# Side-chain requirements of a minibinder against thiamine-triphosphatase

The target was thiamine-triphosphatase from Gnathostomata.

Target sequence: MASDTMEVERKFVLGADTEVKLHKLGAEVDSSLSFEDRYFDTSDFKLTLQDTWLRNRAGCWELKCPVNGNCQEDATTHYRELTGEDQIVSHLSELLGLQDLRGCPLDELLCQASLEVFAAYVTERKGYSMPGGIHIDLDRANFGYQVGEIEVMVDNVEKIPEAVRKINSVAEKLGLDEKERIPGKMYTYLKRFCPLHYQALLAAHVLHSE

Starting binder sequence: GLEDLRMSEAEAERLQAQLSPKEQRQLAALARVRVKMARSPDELYQALMDFRREVGDEQMFQQLVAFAQSELERLAQ

Structure prediction before any mutation:
Amino acid sequence: MASDTMEVERKFVLGADTEVKLHKLGAEVDSSLSFEDRYFDTSDFKLTLQDTWLRNRAGCWELKCPVNGNCQEDATTHYRELTGEDQIVSHLSELLGLQDLRGCPLDELLCQASLEVFAAYVTERKGYSMPGGIHIDLDRANFGYQVGEIEVMVDNVEKIPEAVRKINSVAEKLGLDEKERIPGKMYTYLKRFCPLHYQALLAAHVLHSE
Amino acid sequence: GLEDLRMSEAEAERLQAQLSPKEQRQLAALARVRVKMARSPDELYQALMDFRREVGDEQMFQQLVAFAQSELERLAQ
Repeated sequence: MASDTMEVERKFVLGADTEVKLHKLGAEVDSSLSFEDRYFDTSDFKLTLQDTWLRNRAGCWELKCPVNGNCQEDATTHYRELTGEDQIVSHLSELLGLQDLRGCPLDELLCQASLEVFAAYVTERKGYSMPGGIHIDLDRANFGYQVGEIEVMVDNVEKIPEAVRKINSVAEKLGLDEKERIPGKMYTYLKRFCPLHYQALLAAHVLHSE
Repeated sequence: GLEDLRMSEAEAERLQAQLSPKEQRQLAALARVRVKMARSPDELYQALMDFRREVGDEQMFQQLVAFAQSELERLAQ
């Protein structure tokens, strides 16, 4: 029943004392992972221009789709996450206007829609969990970028305001700048390695400068 | 002659300045976004002229112009 799962998250800068602070807040290490992410789009950016992100992580597919209420003044972002291949194909065929591909295998959709990898990188992640369904990931990407993420998963849009409050409470206790927006791994990858793609997403207001 | 040499150099510069088909499609995609997001006719026309200056493909330019015509109607309101 993952079709209605939504991710609410906030990124932050990793400091030398971040883990000490997490321990003091009662967070417990729940994972230590290394994984490769591959992100897919058309050569004219049809998915990412619609704030839609197709990823294969270690053989597992995920599609992140925008949710109402992505607020540019808020440090959090909100995405629906689809992990069922049938769900992903259904969403992408509609989004791309390729209704004749509805119900086909995902590999066939990728081929017919010319969805190709535009970014690939490896992340070393140390994950923490806290009561209330709060997860904190400390990421180091192999292209030389590190970032933290505070995340709460919810199963409907009405729970997003509570998730935002939980995230901001943790952020305050970590001493984070209340309104500072911290770029994620993908933002940084695009800015460094895919300048035309990055510029298109800025122009479309999918990404924001600074 | 020198005229032959100048022509050859000009052809070499034009060929070296050519964009790959992928880069041309990416520039077209950027131009379409700029047209769609334009807040004034001046911004829209700048997006068209920037594309034309960077990409010499007339067919792609005419496709961009056709897209832009509906956006000009929006901006006139």

All structures and effects described here were computational predictions, and none was measured in a laboratory.

## Helix 2 against target Leu196, Gln199 and Ala200

The first step introduced p.Leu27Phe into helix 2 of the binder, where the leucine lay against target Leu196. The mutation was predicted to be helpful, and the variant became the parent sequence on which further mutations were made. Phe27 kept the same partner, so the benefit probably came from a broad aromatic ring covering this hydrophobic side chain more fully.

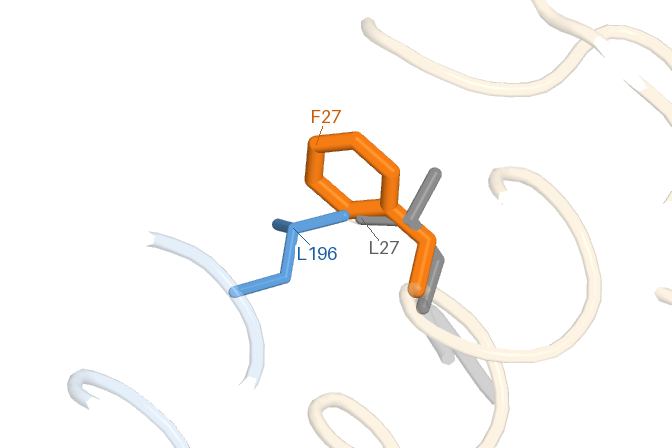
The p.Leu27Phe mutation beside target Leu196, with the old side chain in gray, the new one in orange and the target in blue. The close-ups each come from a single predicted structure, whose polar contacts are dashed; the text counts only contacts that most of the models share.

The second step, p.Leu30Tyr, replaced a leucine one turn further along the helix that rested on target Gln199 and Ala200. It was expected to hurt and was not retained. Tyr30 reached the same residues, which suggested that its bulky, polar-tipped ring fitted this surface less comfortably than leucine did.

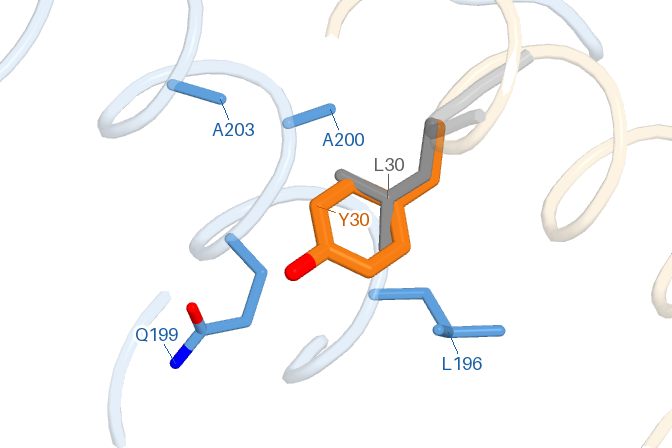
The p.Leu30Tyr mutation with target Leu196, Gln199, Ala200 and Ala203.

Next came p.Gln26Leu + p.Arg34Ser, both in helix 2. Gln26 had been in contact with target Phe45 and Leu196, whereas Arg34 only grazed target Gln199 and Ala203. The pair was predicted to be very harmful. Leu26 kept the glutamine's partners, Ser34 brushed Ala203, and binder Phe51 gained contacts with Leu196 and Gln199. These contacts did not explain so large a loss, and neither mutation could be blamed individually.

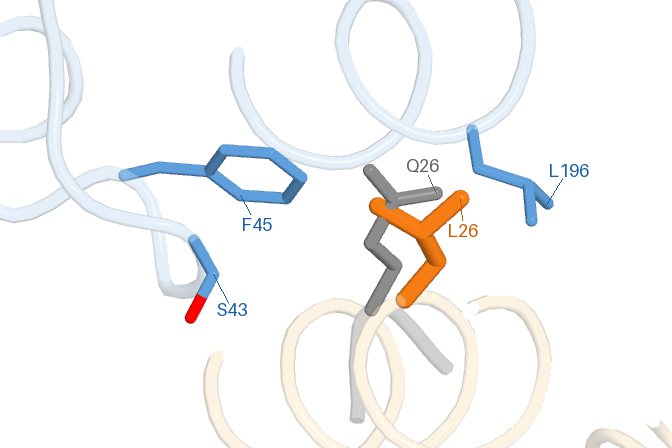
The p.Gln26Leu mutation with target Ser43, Phe45 and Leu196.

In p.Glu23Asp + p.Leu30Phe, a helix 2 glutamate at the fringe of target Leu196 was shortened, and the leucine on target Gln199 and Ala200 became aromatic. This step was expected to hurt severely. The variant could not be placed reliably on the target, so no new contacts could be read. Crowding by the ring, the shorter acidic side chain, or both might have been responsible.

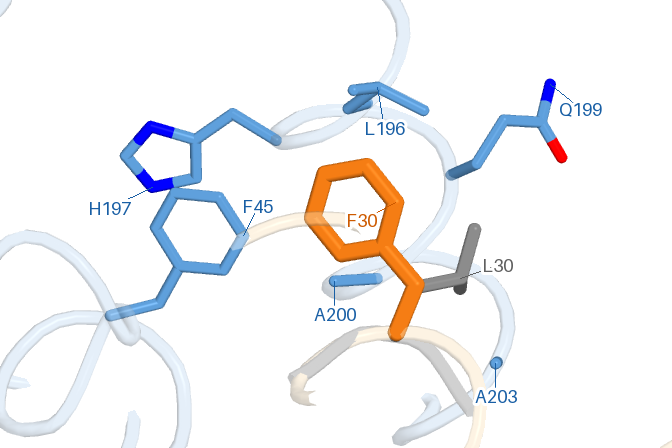
The p.Leu30Phe mutation, superimposed on the parent pose, among target Phe45, Leu196, His197, Gln199, Ala200 and Ala203.

## The face toward target Asp44, Phe45 and Leu49

The single mutation p.Gln26Phe replaced the glutamine that spanned target Phe45 and Leu196. It was predicted to be highly harmful, and no dependable binding arrangement emerged. Although both neighbours were hydrophobic, the space between them may have required a slender, flexible side chain and left little room for a rigid ring.

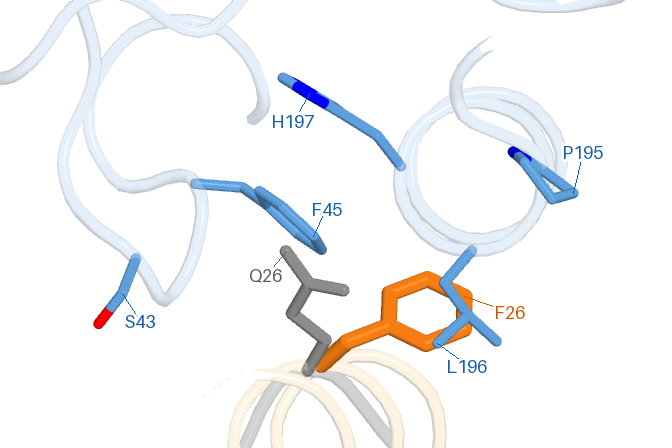
The p.Gln26Phe mutation, superimposed on the parent pose, near target Ser43, Phe45, Pro195, Leu196 and His197.

Binder Ala29, in helix 2, sat against the target loop residues Asp44 and Phe45, and p.Ala29Tyr exchanged its methyl group for a phenolic side chain. The mutation was expected to hurt greatly. The position of the binder became uncertain, plausibly because the helix approached the loop too closely to accommodate a tyrosine.

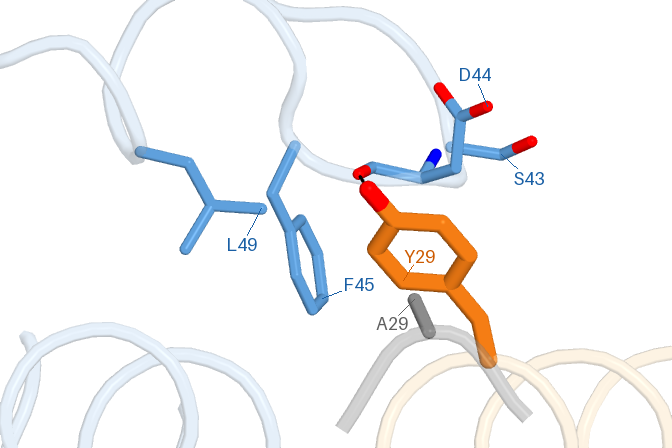
The p.Ala29Tyr mutation with target Ser43, Asp44, Phe45 and Leu49.

With p.Ala29Ser, the same alanine facing target Asp44 and Phe45 acquired a hydroxyl group. This too was predicted to be very harmful, although Ser29 still touched both residues. Bulk alone was therefore an unlikely explanation. The hydroxyl may have been shielded from water without finding a hydrogen-bond partner, and the two variants together implied a site that was both tight and nonpolar.

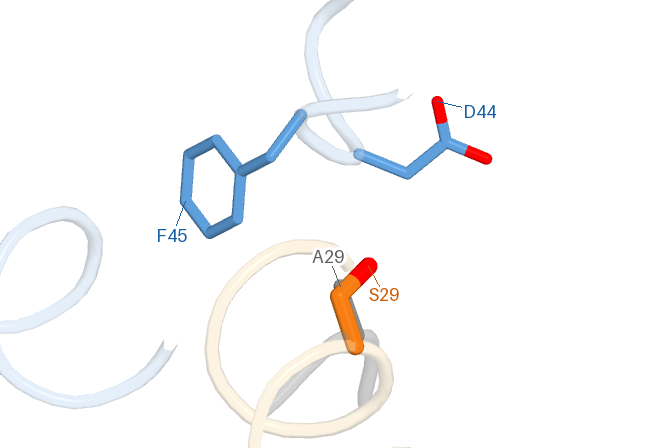
The p.Ala29Ser mutation beside target Asp44 and Phe45.

The following step, p.Val33Ser, altered a helix 2 valine seated among target Leu49, Ala203 and Ala204. It was expected to hurt badly, and the complex could no longer be modelled with confidence. Being smaller and polar, serine probably left this hydrophobic patch poorly filled. The parent sequence still carried only p.Leu27Phe.

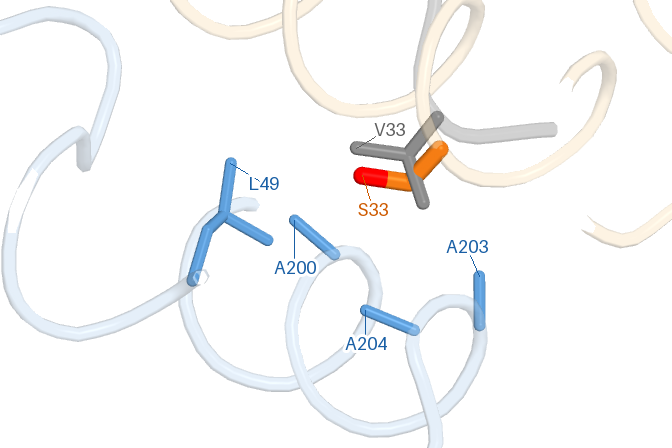
The p.Val33Ser mutation with target Leu49, Ala200, Ala203 and Ala204.

## Along the contact face of helix 2

The combination p.Phe27Tyr + p.Leu30Tyr changed the ring lying on target Leu196 and the leucine lying on target Gln199 and Ala200. It was predicted to be harmless but brought no gain, so the parent sequence was kept. Each tyrosine preserved the contacts of its predecessor. Because Tyr30 alone had been unfavorable, Tyr27 appeared to offset its cost, in a way that the contacts did not reveal.

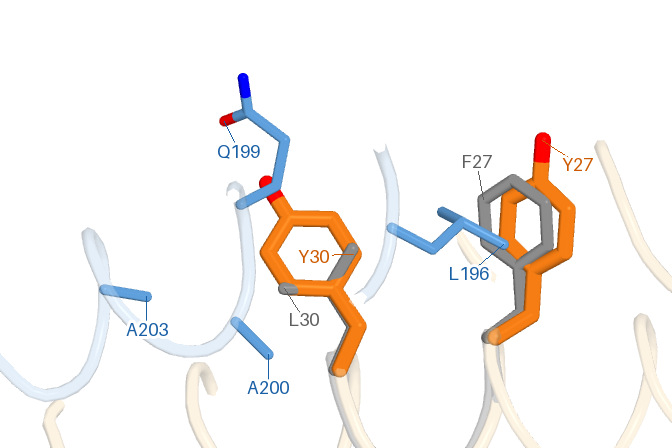
The p.Phe27Tyr + p.Leu30Tyr mutations with target Leu196, Gln199, Ala200 and Ala203.

Two leucines were introduced by p.Ala29Leu + p.Val33Leu, one where alanine met target Asp44 and Phe45 and one where valine met target Leu49, Ala203 and Ala204. The step was predicted to be severely harmful and yielded no trustworthy placement of the binder. Both positions had stayed hydrophobic, so size or shape was the likelier problem, although the share of each mutation remained unknown.

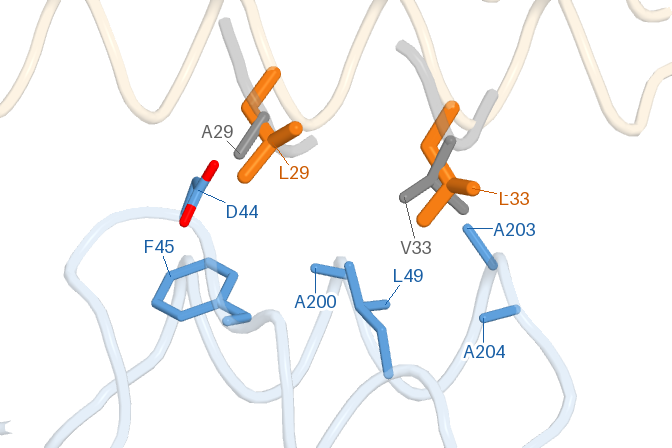
The p.Ala29Leu + p.Val33Leu mutations with target Asp44, Phe45, Leu49, Ala200, Ala203 and Ala204.

The pair p.Leu30Tyr + p.Met37Asn replaced the leucine on target Gln199 and Ala200 together with a helix 2 methionine that leaned on target His205. It was expected to hurt. Tyr30 reached target Leu196 as well as Gln199 and Ala200, while Asn37 made only glancing contact with Ala203, Ala204 and His205. The outcome resembled that of Tyr30 alone, so no separate cost could be assigned to losing the methionine.

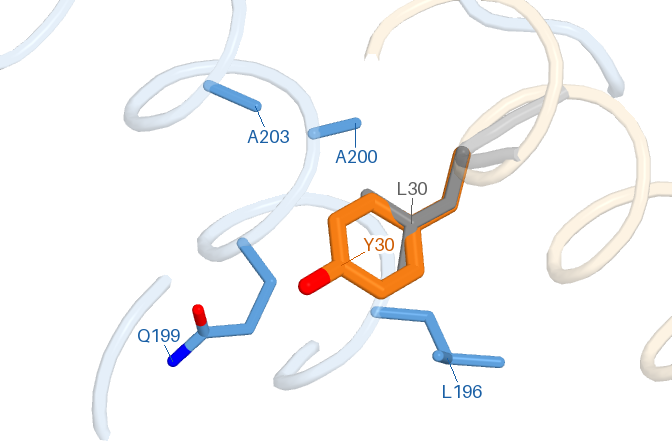
The p.Leu30Tyr mutation facing target Leu196, Gln199, Ala200 and Ala203.

In p.Val33Met, the valine contacting target Leu49, Ala203 and Ala204 gave way to a longer, unbranched side chain. The mutation was predicted to be very harmful, even though Met33 touched all the same residues. Taken with the serine variant, this suggested a shallow hydrophobic site that a compact valine filled without pushing the two proteins apart.

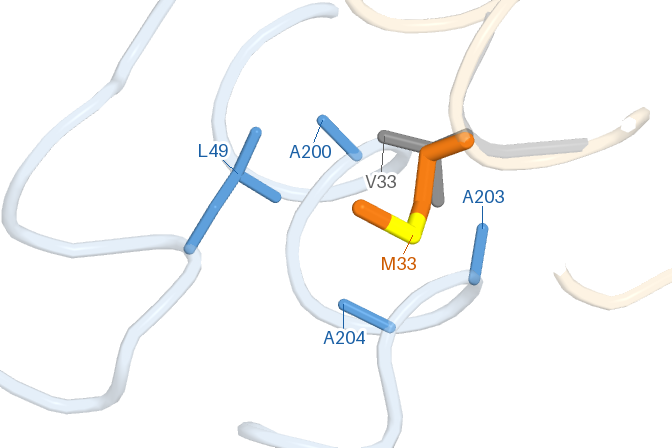
The p.Val33Met mutation with target Leu49, Ala200, Ala203 and Ala204.

The mutation p.Leu30Phe was then made alone, again at the leucine resting on target Gln199 and Ala200. It was expected to hurt, though less than it had alongside p.Glu23Asp, which implied that Asp23 had added to the earlier loss. Phe30 retained both partners. Since phenylalanine and tyrosine were each unfavorable as single mutations, the ring itself seemed a more probable cause than the tyrosine hydroxyl.

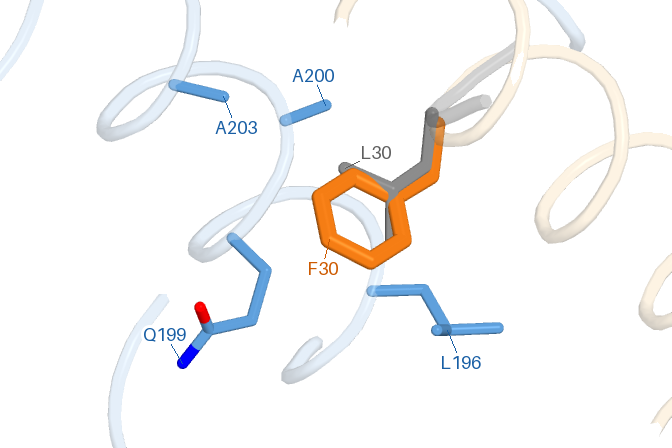
The p.Leu30Phe mutation with target Leu196, Gln199, Ala200 and Ala203.

Adjacent binder residues changed in p.Gln26Met + p.Phe27Tyr. Both had touched target Leu196, and the glutamine had also touched target Phe45. The combination was predicted to be harmful and was discarded. The contacts were preserved and offered no clear explanation. Every variant that replaced Gln26 with a nonpolar residue had fared poorly, hinting at a role for its amide, but only the phenylalanine had been tested alone.

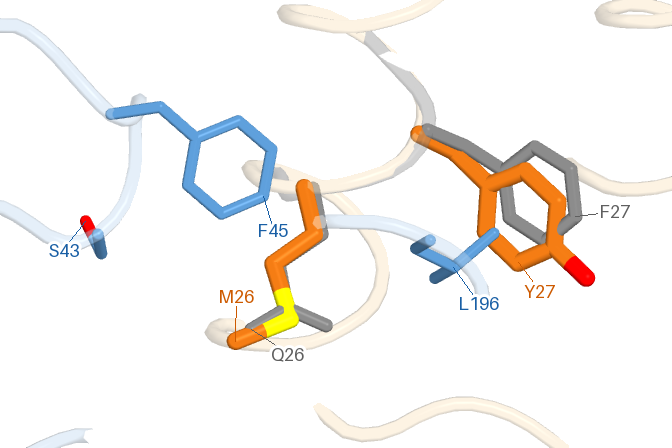
The p.Gln26Met + p.Phe27Tyr mutations with target Ser43, Phe45 and Leu196.

## Helices 2 and 3 and the loop between them

The step p.Arg39Lys + p.Ala47Ser altered one binder residue in the connecting loop and one in helix 3, neither of which had a persistent contact with the target. It was expected to help, and both mutations entered the parent sequence. Lys39 and Ser47 likewise made no lasting contact. Elsewhere, binder Arg34 formed a hydrogen bond to target Gln199 and settled against Ala203, and binder Phe51 came to rest on Gln199. A small shift of the helices might have been involved, but neither mutation could be credited alone.

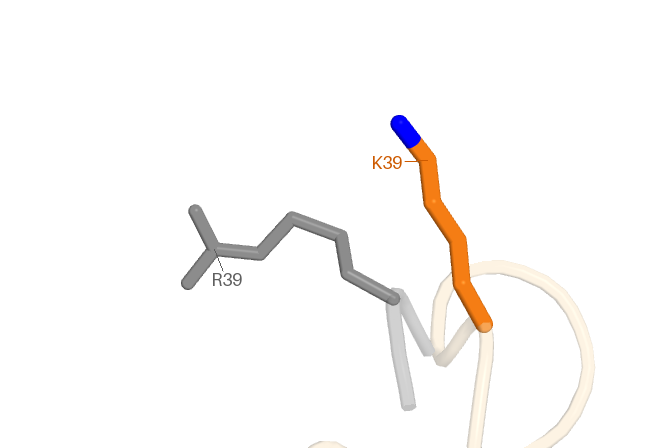
The p.Arg39Lys mutation, with no target residue near enough to be drawn.

The helix 3 ring that now lay on target Gln199 was replaced in p.Phe51Asn. This mutation was predicted to be harmful, and Phe51 was retained. Asn51 formed a hydrogen bond to the same glutamine, but a polar interaction in competition with water was probably worth less than the packing surface of the ring.

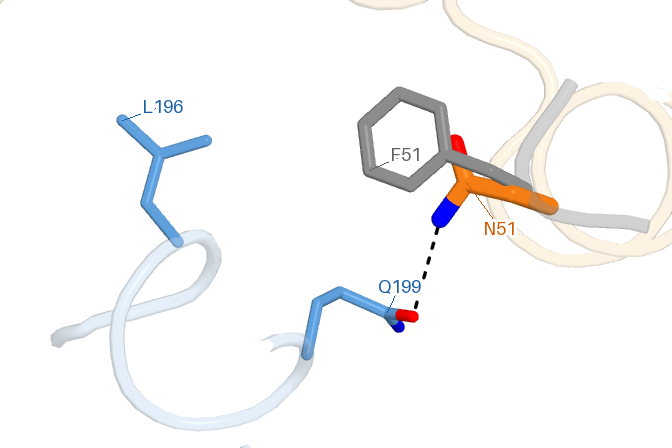
The p.Phe51Asn mutation beside target Leu196 and Gln199.

In helix 2, p.Arg34Leu removed the arginine that hydrogen-bonded to target Gln199 and lay against Ala203. The mutation was predicted to be helpful and was carried forward. Leu34 only skimmed Ala203, while binder Phe51 gained a contact with target Leu196. Binder Met37 lost its contact with target His205, as did binder Val55 with Gln199. The arginine's hydrogen bond was evidently dispensable, and the benefit may have been indirect, arising from a better seating of the binder around Leu196.

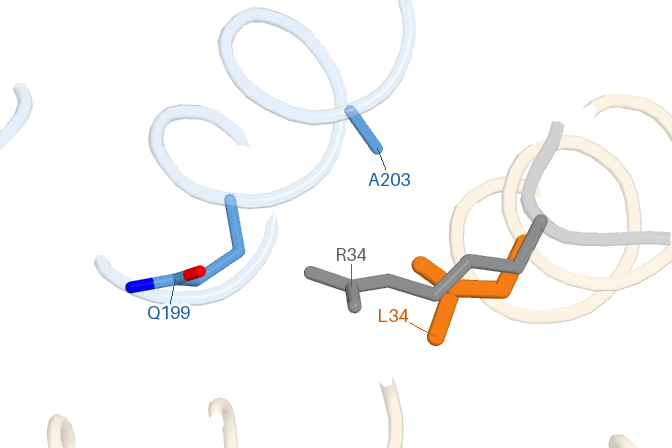
The p.Arg34Leu mutation beside target Gln199 and Ala203.

## The interface as a whole

The best design carried p.Leu27Phe + p.Arg34Leu + p.Arg39Lys + p.Ala47Ser. Together these mutations were expected to help greatly relative to the starting binder, and the interface was modelled with confidence.

Final binder sequence: GLEDLRMSEAEAERLQAQLSPKEQRQFAALARVLVKMAKSPDELYQSLMDFRREVGDEQMFQQLVAFAQSELERLAQ

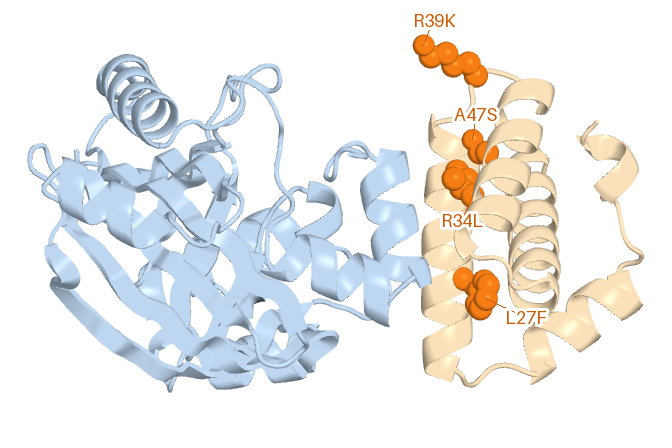
The final complex, with the target in pale blue, the binder in pale orange and the side chains that differ from the start as orange spheres.

In this complex, target Leu196 was surrounded by binder Gln26, Phe27 and Leu30 from helix 2, Phe51 from helix 3 and Met60 from helix 4. Leu30 also covered target Gln199 and Ala200, Phe51 reached Gln199, and Val33 sat among target Leu49, Ala203 and Ala204. At the target loop, binder Gln26 met Phe45 and binder Ala29 met Asp44 and Phe45. Binder Arg25 formed a hydrogen bond to target Ser43, and binder Arg32 a salt bridge with Asp44. Arg25, Arg32 and Met60 were never mutated, so their importance remained untested.

The predictions thus favored a binder that covered target Leu196 with phenylalanines at positions 27 and 51 and kept a closely fitted row of glutamine at 26, alanine at 29, leucine at 30 and valine at 33. At the edge they preferred leucine to arginine at position 34, in a background that held Lys39 and Ser47 as a pair. They disfavored nonpolar replacements at 26, larger or more polar side chains at 29 and 33, and a ring at 30, which was tolerated only as tyrosine alongside Tyr27. They also weighed against giving up the aromatic packing at position 51 for a hydrogen bond to target Gln199.